Biochemist: The target is the plasmid maintenance system killer protein from Bacillota: MEIGYDKPKLEKYFDNYTEMQKKIGPPLTKCVKLRINQLGAATTFQEYLDIGLGKPHDLSGVDHGCYGISLTANYRLVVYPDADDLSSESLSNCKKVFIKGVIDYHGSHRSVLIP

The starting design is an 83-residue minibinder: MAKEIFNSFSKEEQKALLEAAKKGQKRIEKGDFDLELAQEGTEEVFDFAREFKKANPKKKAEMVAKYPEEFGSYDEFLAFLAN

The predicted pose of the binder on its target:
């Protein structure tokens, strides 16, 4: 799929993994690279969900409409599809995904690491 | 699709796949993997899944029988099958 960014400042990190690595460290950056490659390999967002790499699940609250993809421990790559809704029909036609960030969900706490 | 592929294995094979998937997930979380090899494995997973979806029951059985020889050590592919 085509990969876009929720905010322009995300490009600093996702176009330059040296900058990402400085902020979140080598192991977490390596896992982000893996998840980005997997998203790129899928033709549609529904295909990505059907394969299930990183155990993607829909999020609630402030991240409603987004999906969390597992990185290390409680860290997630948070994305949302370029689609009108989250129905299987819409996601089967969705060919673009937006990166929202790298977010730590620890207990009841939410901490944005990237941007 | 991953459920259909997983359900095509015997219960004994399913148990082994789940145990391997747990180990694979822990290695991924530590960054203890070859990124380039994992990226190649990703492409193979998607190609396999696309072919499996199209295949008739006879071809599906052939694909599952060859799976251990073609994909045997890709941690992320094992995790895919365990989903």
């Amino acid at each position: 799929m085509e990969i876009g960014y929720d905010k322009p400042k995300l490009e600093k990190y996702f176009d330059n993994y040296t900058e990402m690595q400085k902020k979140i460290g080598p192991p977490l950056t390596k896992c982000v690279k893996l998840r980005i490659n997997q998203l790129g390999a899928a033709t549609t967002f529904q295909e990505y969900l059907d394969i299930g790499l990183g155990k993607p699940h829909d999020l609630s609250g402030v991240d409603h409409g987004c999906y969390g993809i597992s990185l290390t421990a409680n860290y997630r790559l948070v994305v949302y599809p370029d689609a009108d809704d989250l129905s299987s029909e819409s996601l089967s036609n969705c060919k673009k995904v937006f990166i929202k960030g790298v977010i730590d969900y620890h207990g009841s706490h939410r901490s944005v690491l990237i941007p | 699709m991953a459920k259909e592929i997983f359900n095509s294995f015997s219960k004994e094979e399913q148990k082994a796949l789940l145990e391997a998937a747990k180990k694979g997930q822990k290695r991924i979380e530590k960054g203890d993997f070859d990124l380039e090899l994992a990226q190649e494995g990703t492409e193979e997973v998607f190609d396999f899944a696309r072919e499996f979806k199209k295949a008739n029951p006879k071809k599906k059985a052939e694909m599952v029988a060859k799976y251990p020889e073609e994909f045997g050590s890709y941690d992320e592919f094992l995790a895919f099958l365990a989903n």

How does it sit?

Structural biologist: All structures and outcomes here are computed, with no measurements behind them. The binder's helix 3 lays Leu35, Gln39, Thr42 and Phe46 along the target from Lys33 to Ile51, and its Arg50 pairs with target Glu47. Binder loop residues Gly31 and Phe33 meet target Lys30, while Glu76 and Phe80 in helix 5 reach target Leu53.

Biochemist: What does E29H/F46H do?

Structural biologist: It ranks far lower than the start. Binder Glu29, in helix 2, grazed target Thr72, while Phe46 lay against target Ala41, Ala42, Glu47 and Ile51. Histidine may be too polar for that largely hydrophobic patch, but the variant cannot be placed reliably.

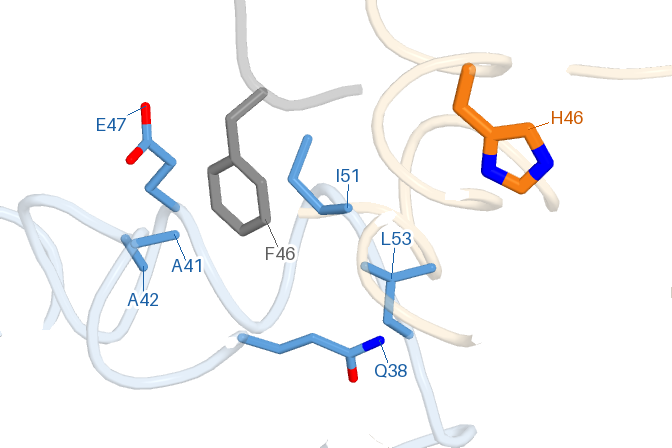
F46H near target Ala41, Ala42 and Ile51, with the old side chain gray, the new orange and target residues blue. In every panel, a dashed line is a polar contact in that particular model; only those that persist from model to model count as bonds in the text.

Biochemist: And K30S/Q39K?

Structural biologist: This is expected to enhance affinity and becomes the running best. Like their predecessors, binder Ser30 brushes target Pro27 and Lys39 rests on target Asn37. Binder Phe80 loses its packing against target Leu53, so the contacts don't explain the gain.

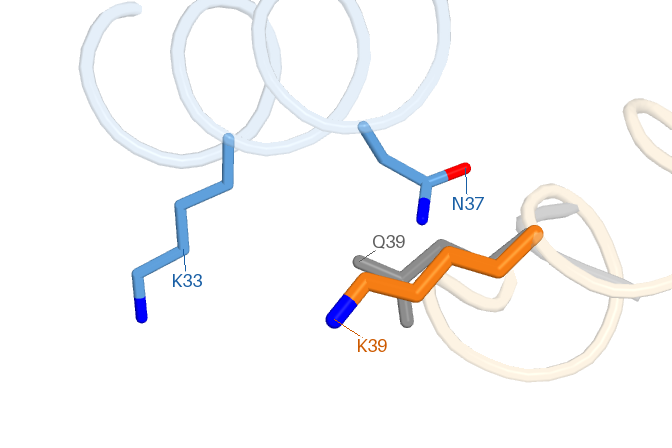
Q39K beside target Lys33 and Asn37.

Biochemist: What about adding F46V/E76Q?

Structural biologist: It is predicted to impair binding severely, leaving no dependable pose. Valine probably cannot span the patch that binder Phe46 covered. Binder Glu76 bonded to target Arg35 and Gln38, and neutral glutamine cannot form its salt bridge.

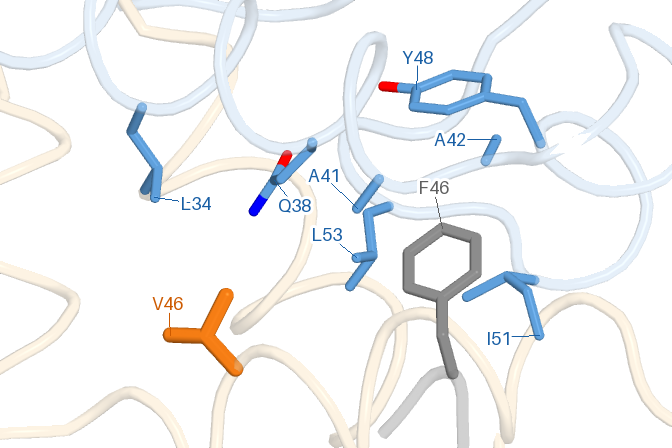
F46V near target Ala41, Ala42 and Ile51.

Biochemist: How does I28V/K39S fare?

Structural biologist: It ranks far lower, with its placement uncertain. Binder Ile28, in helix 2, skimmed target Cys31 and Arg35, and Lys39 leaned on target Asn37. Both substitutions shorten side chains, perhaps loosening the fit.

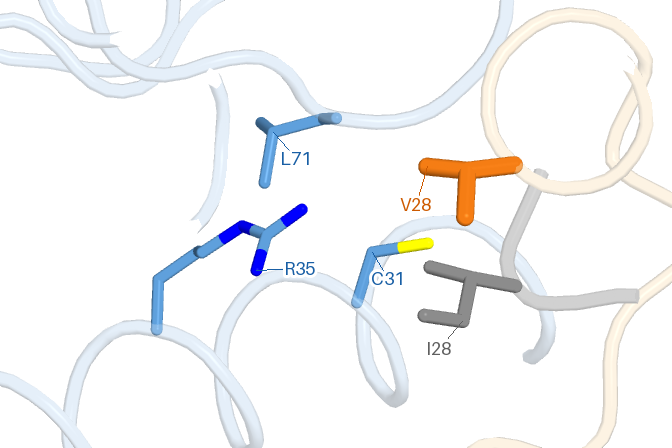
I28V near target Cys31, Arg35 and Leu71.

Biochemist: And E76K/F80L?

Structural biologist: Predicted binding is essentially unchanged, so the running best stays. Binder Lys76 gives up the bonds to target Arg35 and Gln38, and position 80 trades a glancing contact with target Ile51 for one with Leu53. The Arg35 salt bridge therefore seems dispensable.

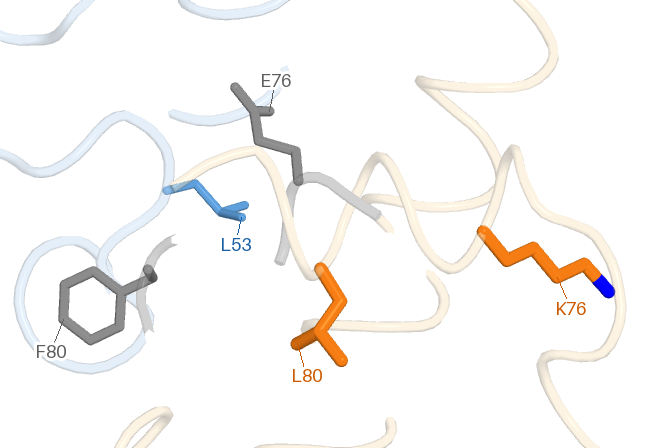
E76K/F80L with target Leu53.

Biochemist: What happens with L35D/K39I?

Structural biologist: It is expected to reduce affinity. Binder Leu35 covered target Lys33 and Leu34; aspartate instead pairs with Lys33 and touches Lys30. Binder Ile39 contacts target Lys33, Leu34 and Asn37, and hydrogen bonds appear elsewhere, though binder Phe46 loses target Glu47. Putting a charge in leucine's place may cost more than the new contacts repay.

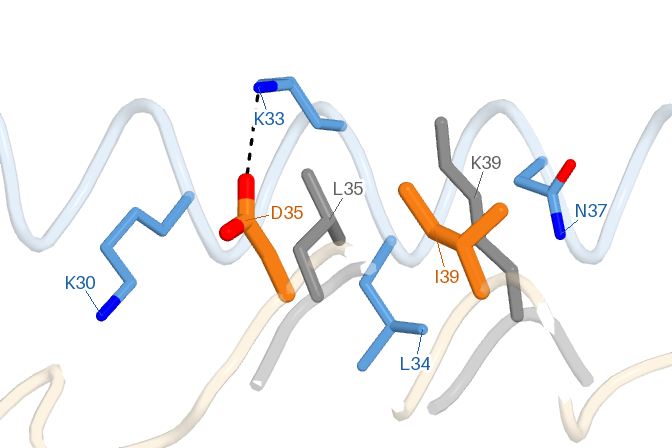
L35D/K39I with target Lys30, Lys33, Leu34 and Asn37.

Biochemist: And S30E/T42Y?

Structural biologist: That ranks much lower, without a trustworthy complex. Binder Ser30 hardly reached target Pro27, but Thr42 sat against target Gln38, where a bulky tyrosine may not fit.

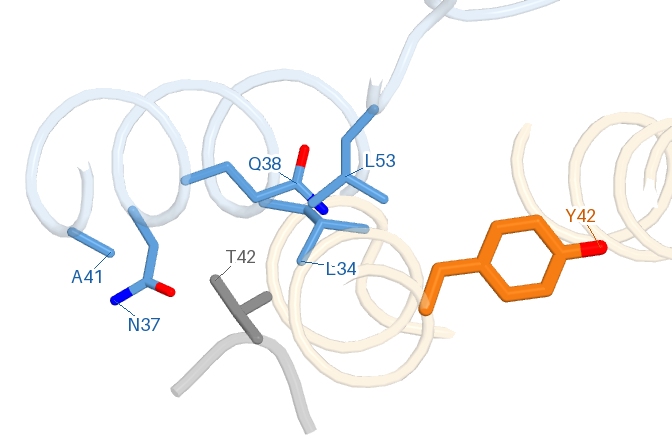
T42Y near target Leu34, Asn37 and Gln38.

Biochemist: What about F33D/E76F?

Structural biologist: The pair is expected to reduce affinity sharply, and the pose is unresolved. Binder Phe33 rested on target Lys30 and Leu34, nonpolar packing that aspartate would replace poorly. Phenylalanine also lacks the polar group with which binder Glu76 held target Arg35 and Gln38.

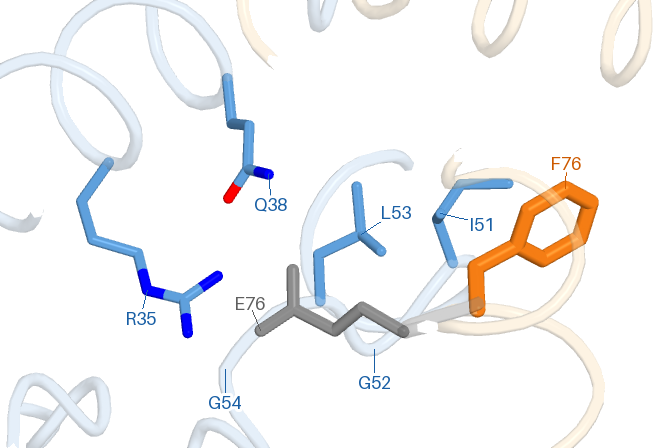
E76F near target Arg35, Gln38 and Leu53.

Biochemist: How about E29L/R50E?

Structural biologist: It ranks far lower, with no reliable docking. In the running best, Glu29 contacts target Thr72, while Arg50 bonds to the target's Ala41 backbone and Glu47. A glutamate at 50 would plausibly repel Glu47.

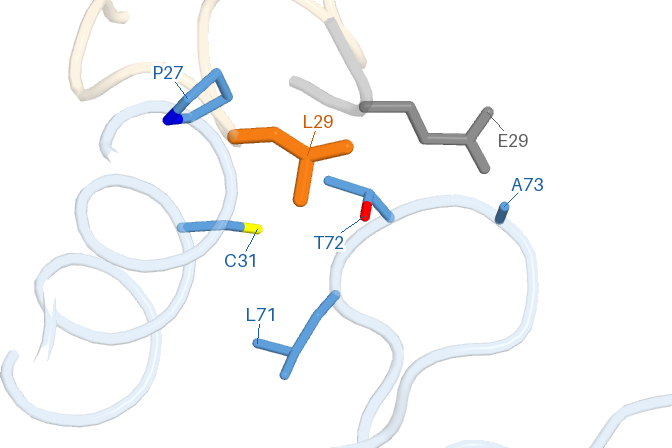
E29L near target Leu71, Thr72 and Ala73.

Biochemist: And G31E/F33V?

Structural biologist: This is predicted to impair binding badly. Both original loop residues hydrogen-bonded to target Lys30 through their backbones. Losing glycine could distort the loop, and valine offers less surface to target Leu34, though the new arrangement is uncertain.

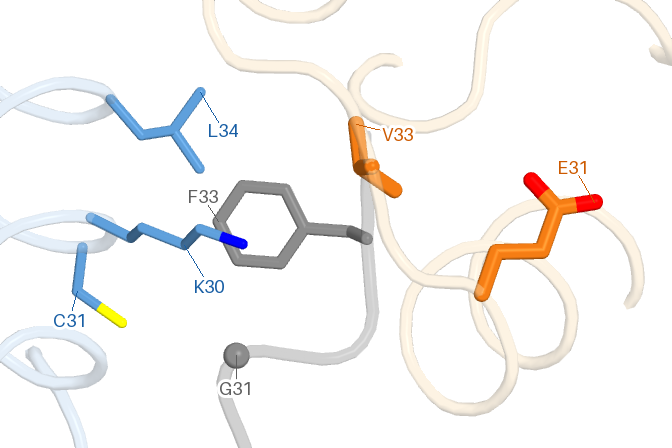
G31E/F33V with target Lys30, Cys31 and Leu34.

Biochemist: What does L18K/A49T do?

Structural biologist: It ranks much lower and has no convincing pose. Binder Leu18, in helix 2, had no lasting target contact, and Ala49, in helix 3, just grazed target Ile51. The contacts say little; lysine might disturb the binder's own core.

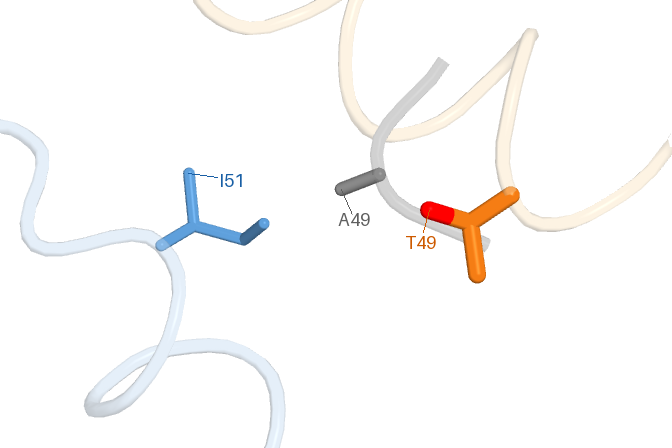
A49T beside target Ile51.

Biochemist: And E29A/R50Q?

Structural biologist: These are expected to reduce affinity greatly, leaving the interface undefined. Alanine would offer target Thr72 less than binder Glu29 did, and glutamine cannot salt-bridge to target Glu47. Both Arg50 variants also alter Glu29, so the effects cannot be separated.

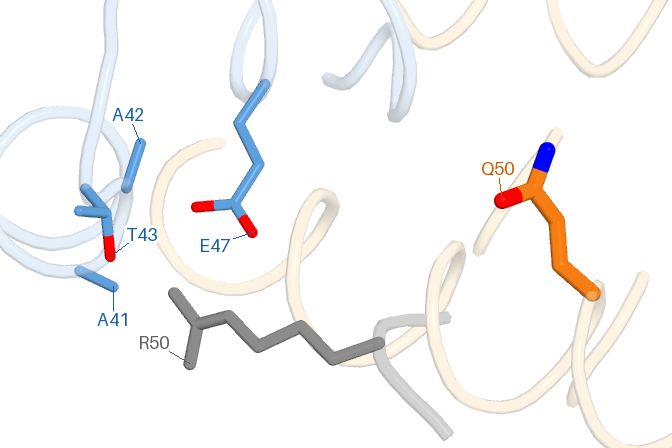
R50Q near target Ala41, Thr43 and Glu47.

Biochemist: How does I28Y/S30H compare?

Structural biologist: It ranks far lower, and its position is doubtful. Binder Ile28 and Ser30 lightly touched the target around Cys31 and Pro27, respectively. Rings here may crowd the end of helix 2.

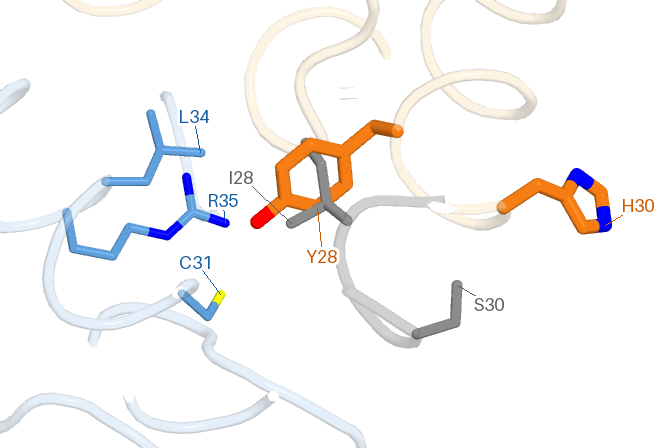
I28Y/S30H with target Cys31, Leu34 and Arg35.

Biochemist: What about G31A/A49L?

Structural biologist: It is predicted to impair binding heavily, with no clear pose. Alanine may disfavor the loop shape that presented binder Gly31 to target Lys30, or leucine may need more room than binder Ala49 had beside target Ile51.

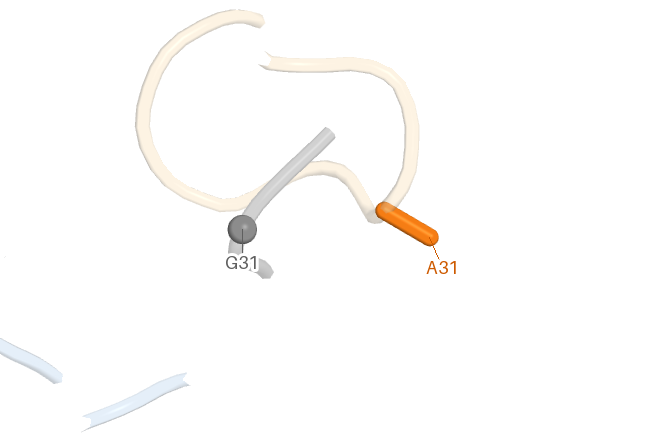
G31A, with no target residue close enough to draw.

Biochemist: And E19K/F52W?

Structural biologist: This variant ranks higher and becomes the running best. Neither position, in helices 2 and 3, steadily touches the target before or after. However, binder Ala38 now meets target Leu34, and binder Thr42 gains a hydrogen bond to target Gln38, suggesting an indirect adjustment of helix 3.

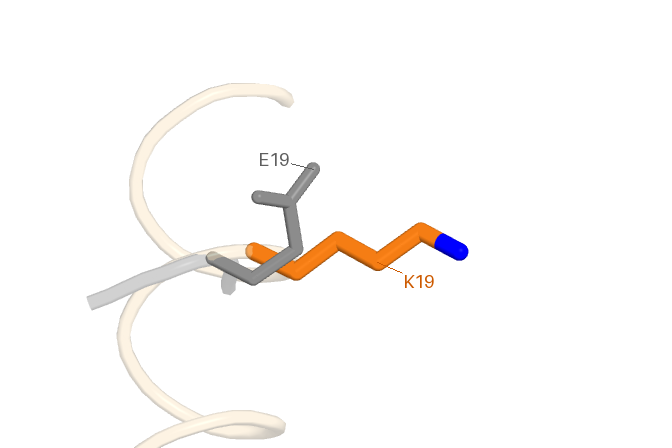
E19K, with no target residue within drawing range.

Biochemist: What does S30M/F33Q do on that background?

Structural biologist: It is expected to reduce affinity steeply, and no pose is credible. Binder Ser30 only brushed target Pro27, whereas Phe33 pressed against target Lys30 and Leu34. Polar glutamine probably replaces that ring poorly, although methionine may contribute.

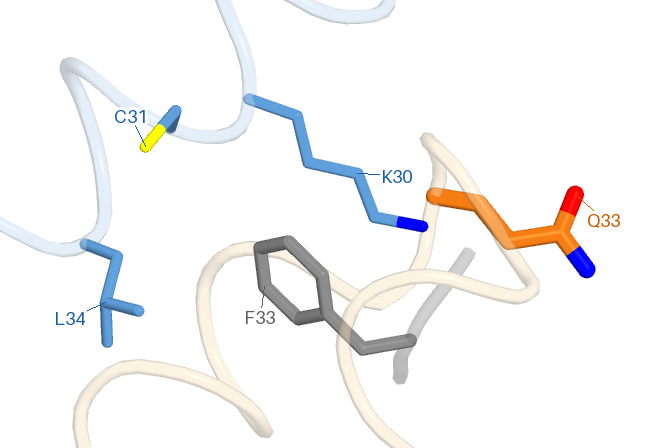
F33Q near target Lys30, Cys31 and Leu34.

Biochemist: And I28Y/A38K?

Structural biologist: That ranks far lower and cannot be positioned with confidence. Binder Ala38 nestled against target Leu34, which binder Ile28 also skimmed. Larger side chains could overfill that space.

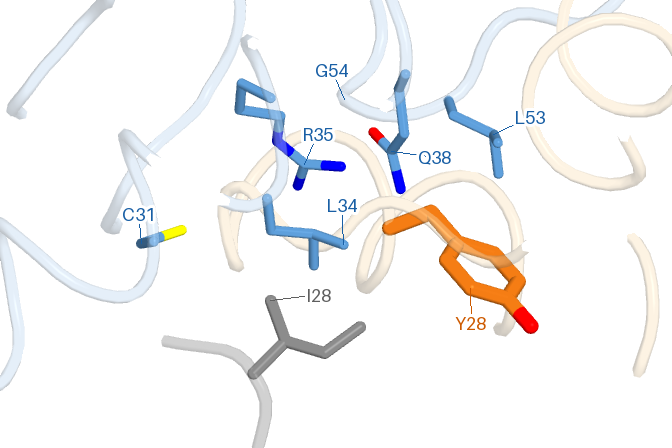
I28Y near target Cys31, Leu34 and Arg35.

Biochemist: What about F6L/Y74G?

Structural biologist: It is predicted to improve binding and is kept. Binder position 6, in helix 1, and position 74, in a loop, make no persistent target contact in either form, so the contacts leave this gain unexplained.

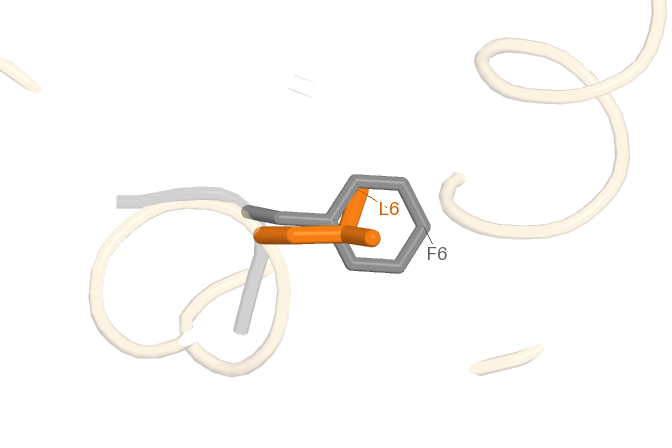
F6L, with no target residue near enough to show.

Biochemist: Which design is best overall?

Structural biologist: The one carrying F6L/E19K/K30S/Q39K/F52W/Y74G, which ranks far higher than the start and has a confidently predicted interface: MAKEILNSFSKEEQKALLKAAKKGQKRIESGDFDLELAKEGTEEVFDFAREWKKANPKKKAEMVAKYPEEFGSGDEFLAFLAN

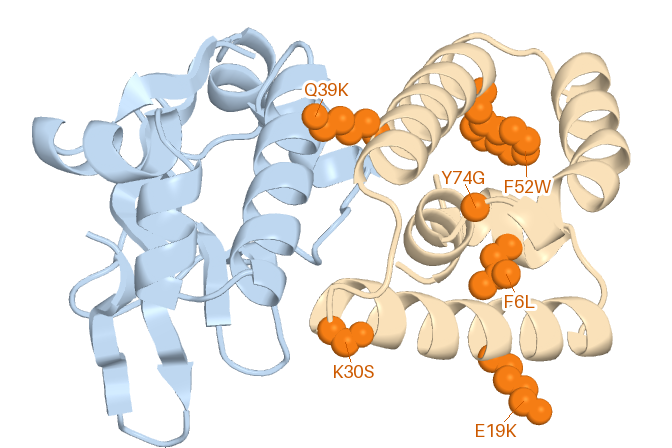
The final complex, with the target pale blue, the binder pale orange and side chains that differ from the start as orange spheres.

Biochemist: So what does this target want from a binder?

Structural biologist: Substitutions came in pairs, so individual preferences are inferences. The predictions favor hydrophobic cover for target Leu34, from binder Phe33 and Leu35, and for the target's Ala41, Ala42 and Ile51 patch, from the large ring of binder Phe46. Between them they favor compact binder residues: Ala38 against target Leu34, and Thr42 hydrogen-bonding to target Gln38. At the edges they favor binder Gly31, offering its backbone to target Lys30, and Arg50, pairing with target Glu47, along with binder Glu29 on target Thr72 and binder Lys39 on target Asn37.

They disfavor smaller or polar replacements for binder Phe33 and Phe46, an acid at 35, and added bulk at 28, 31, 38, 42 or 49. Binder Glu76 and Phe80 appear more tolerant, and positions away from the interface deserve attention, since changes there can also improve predicted binding.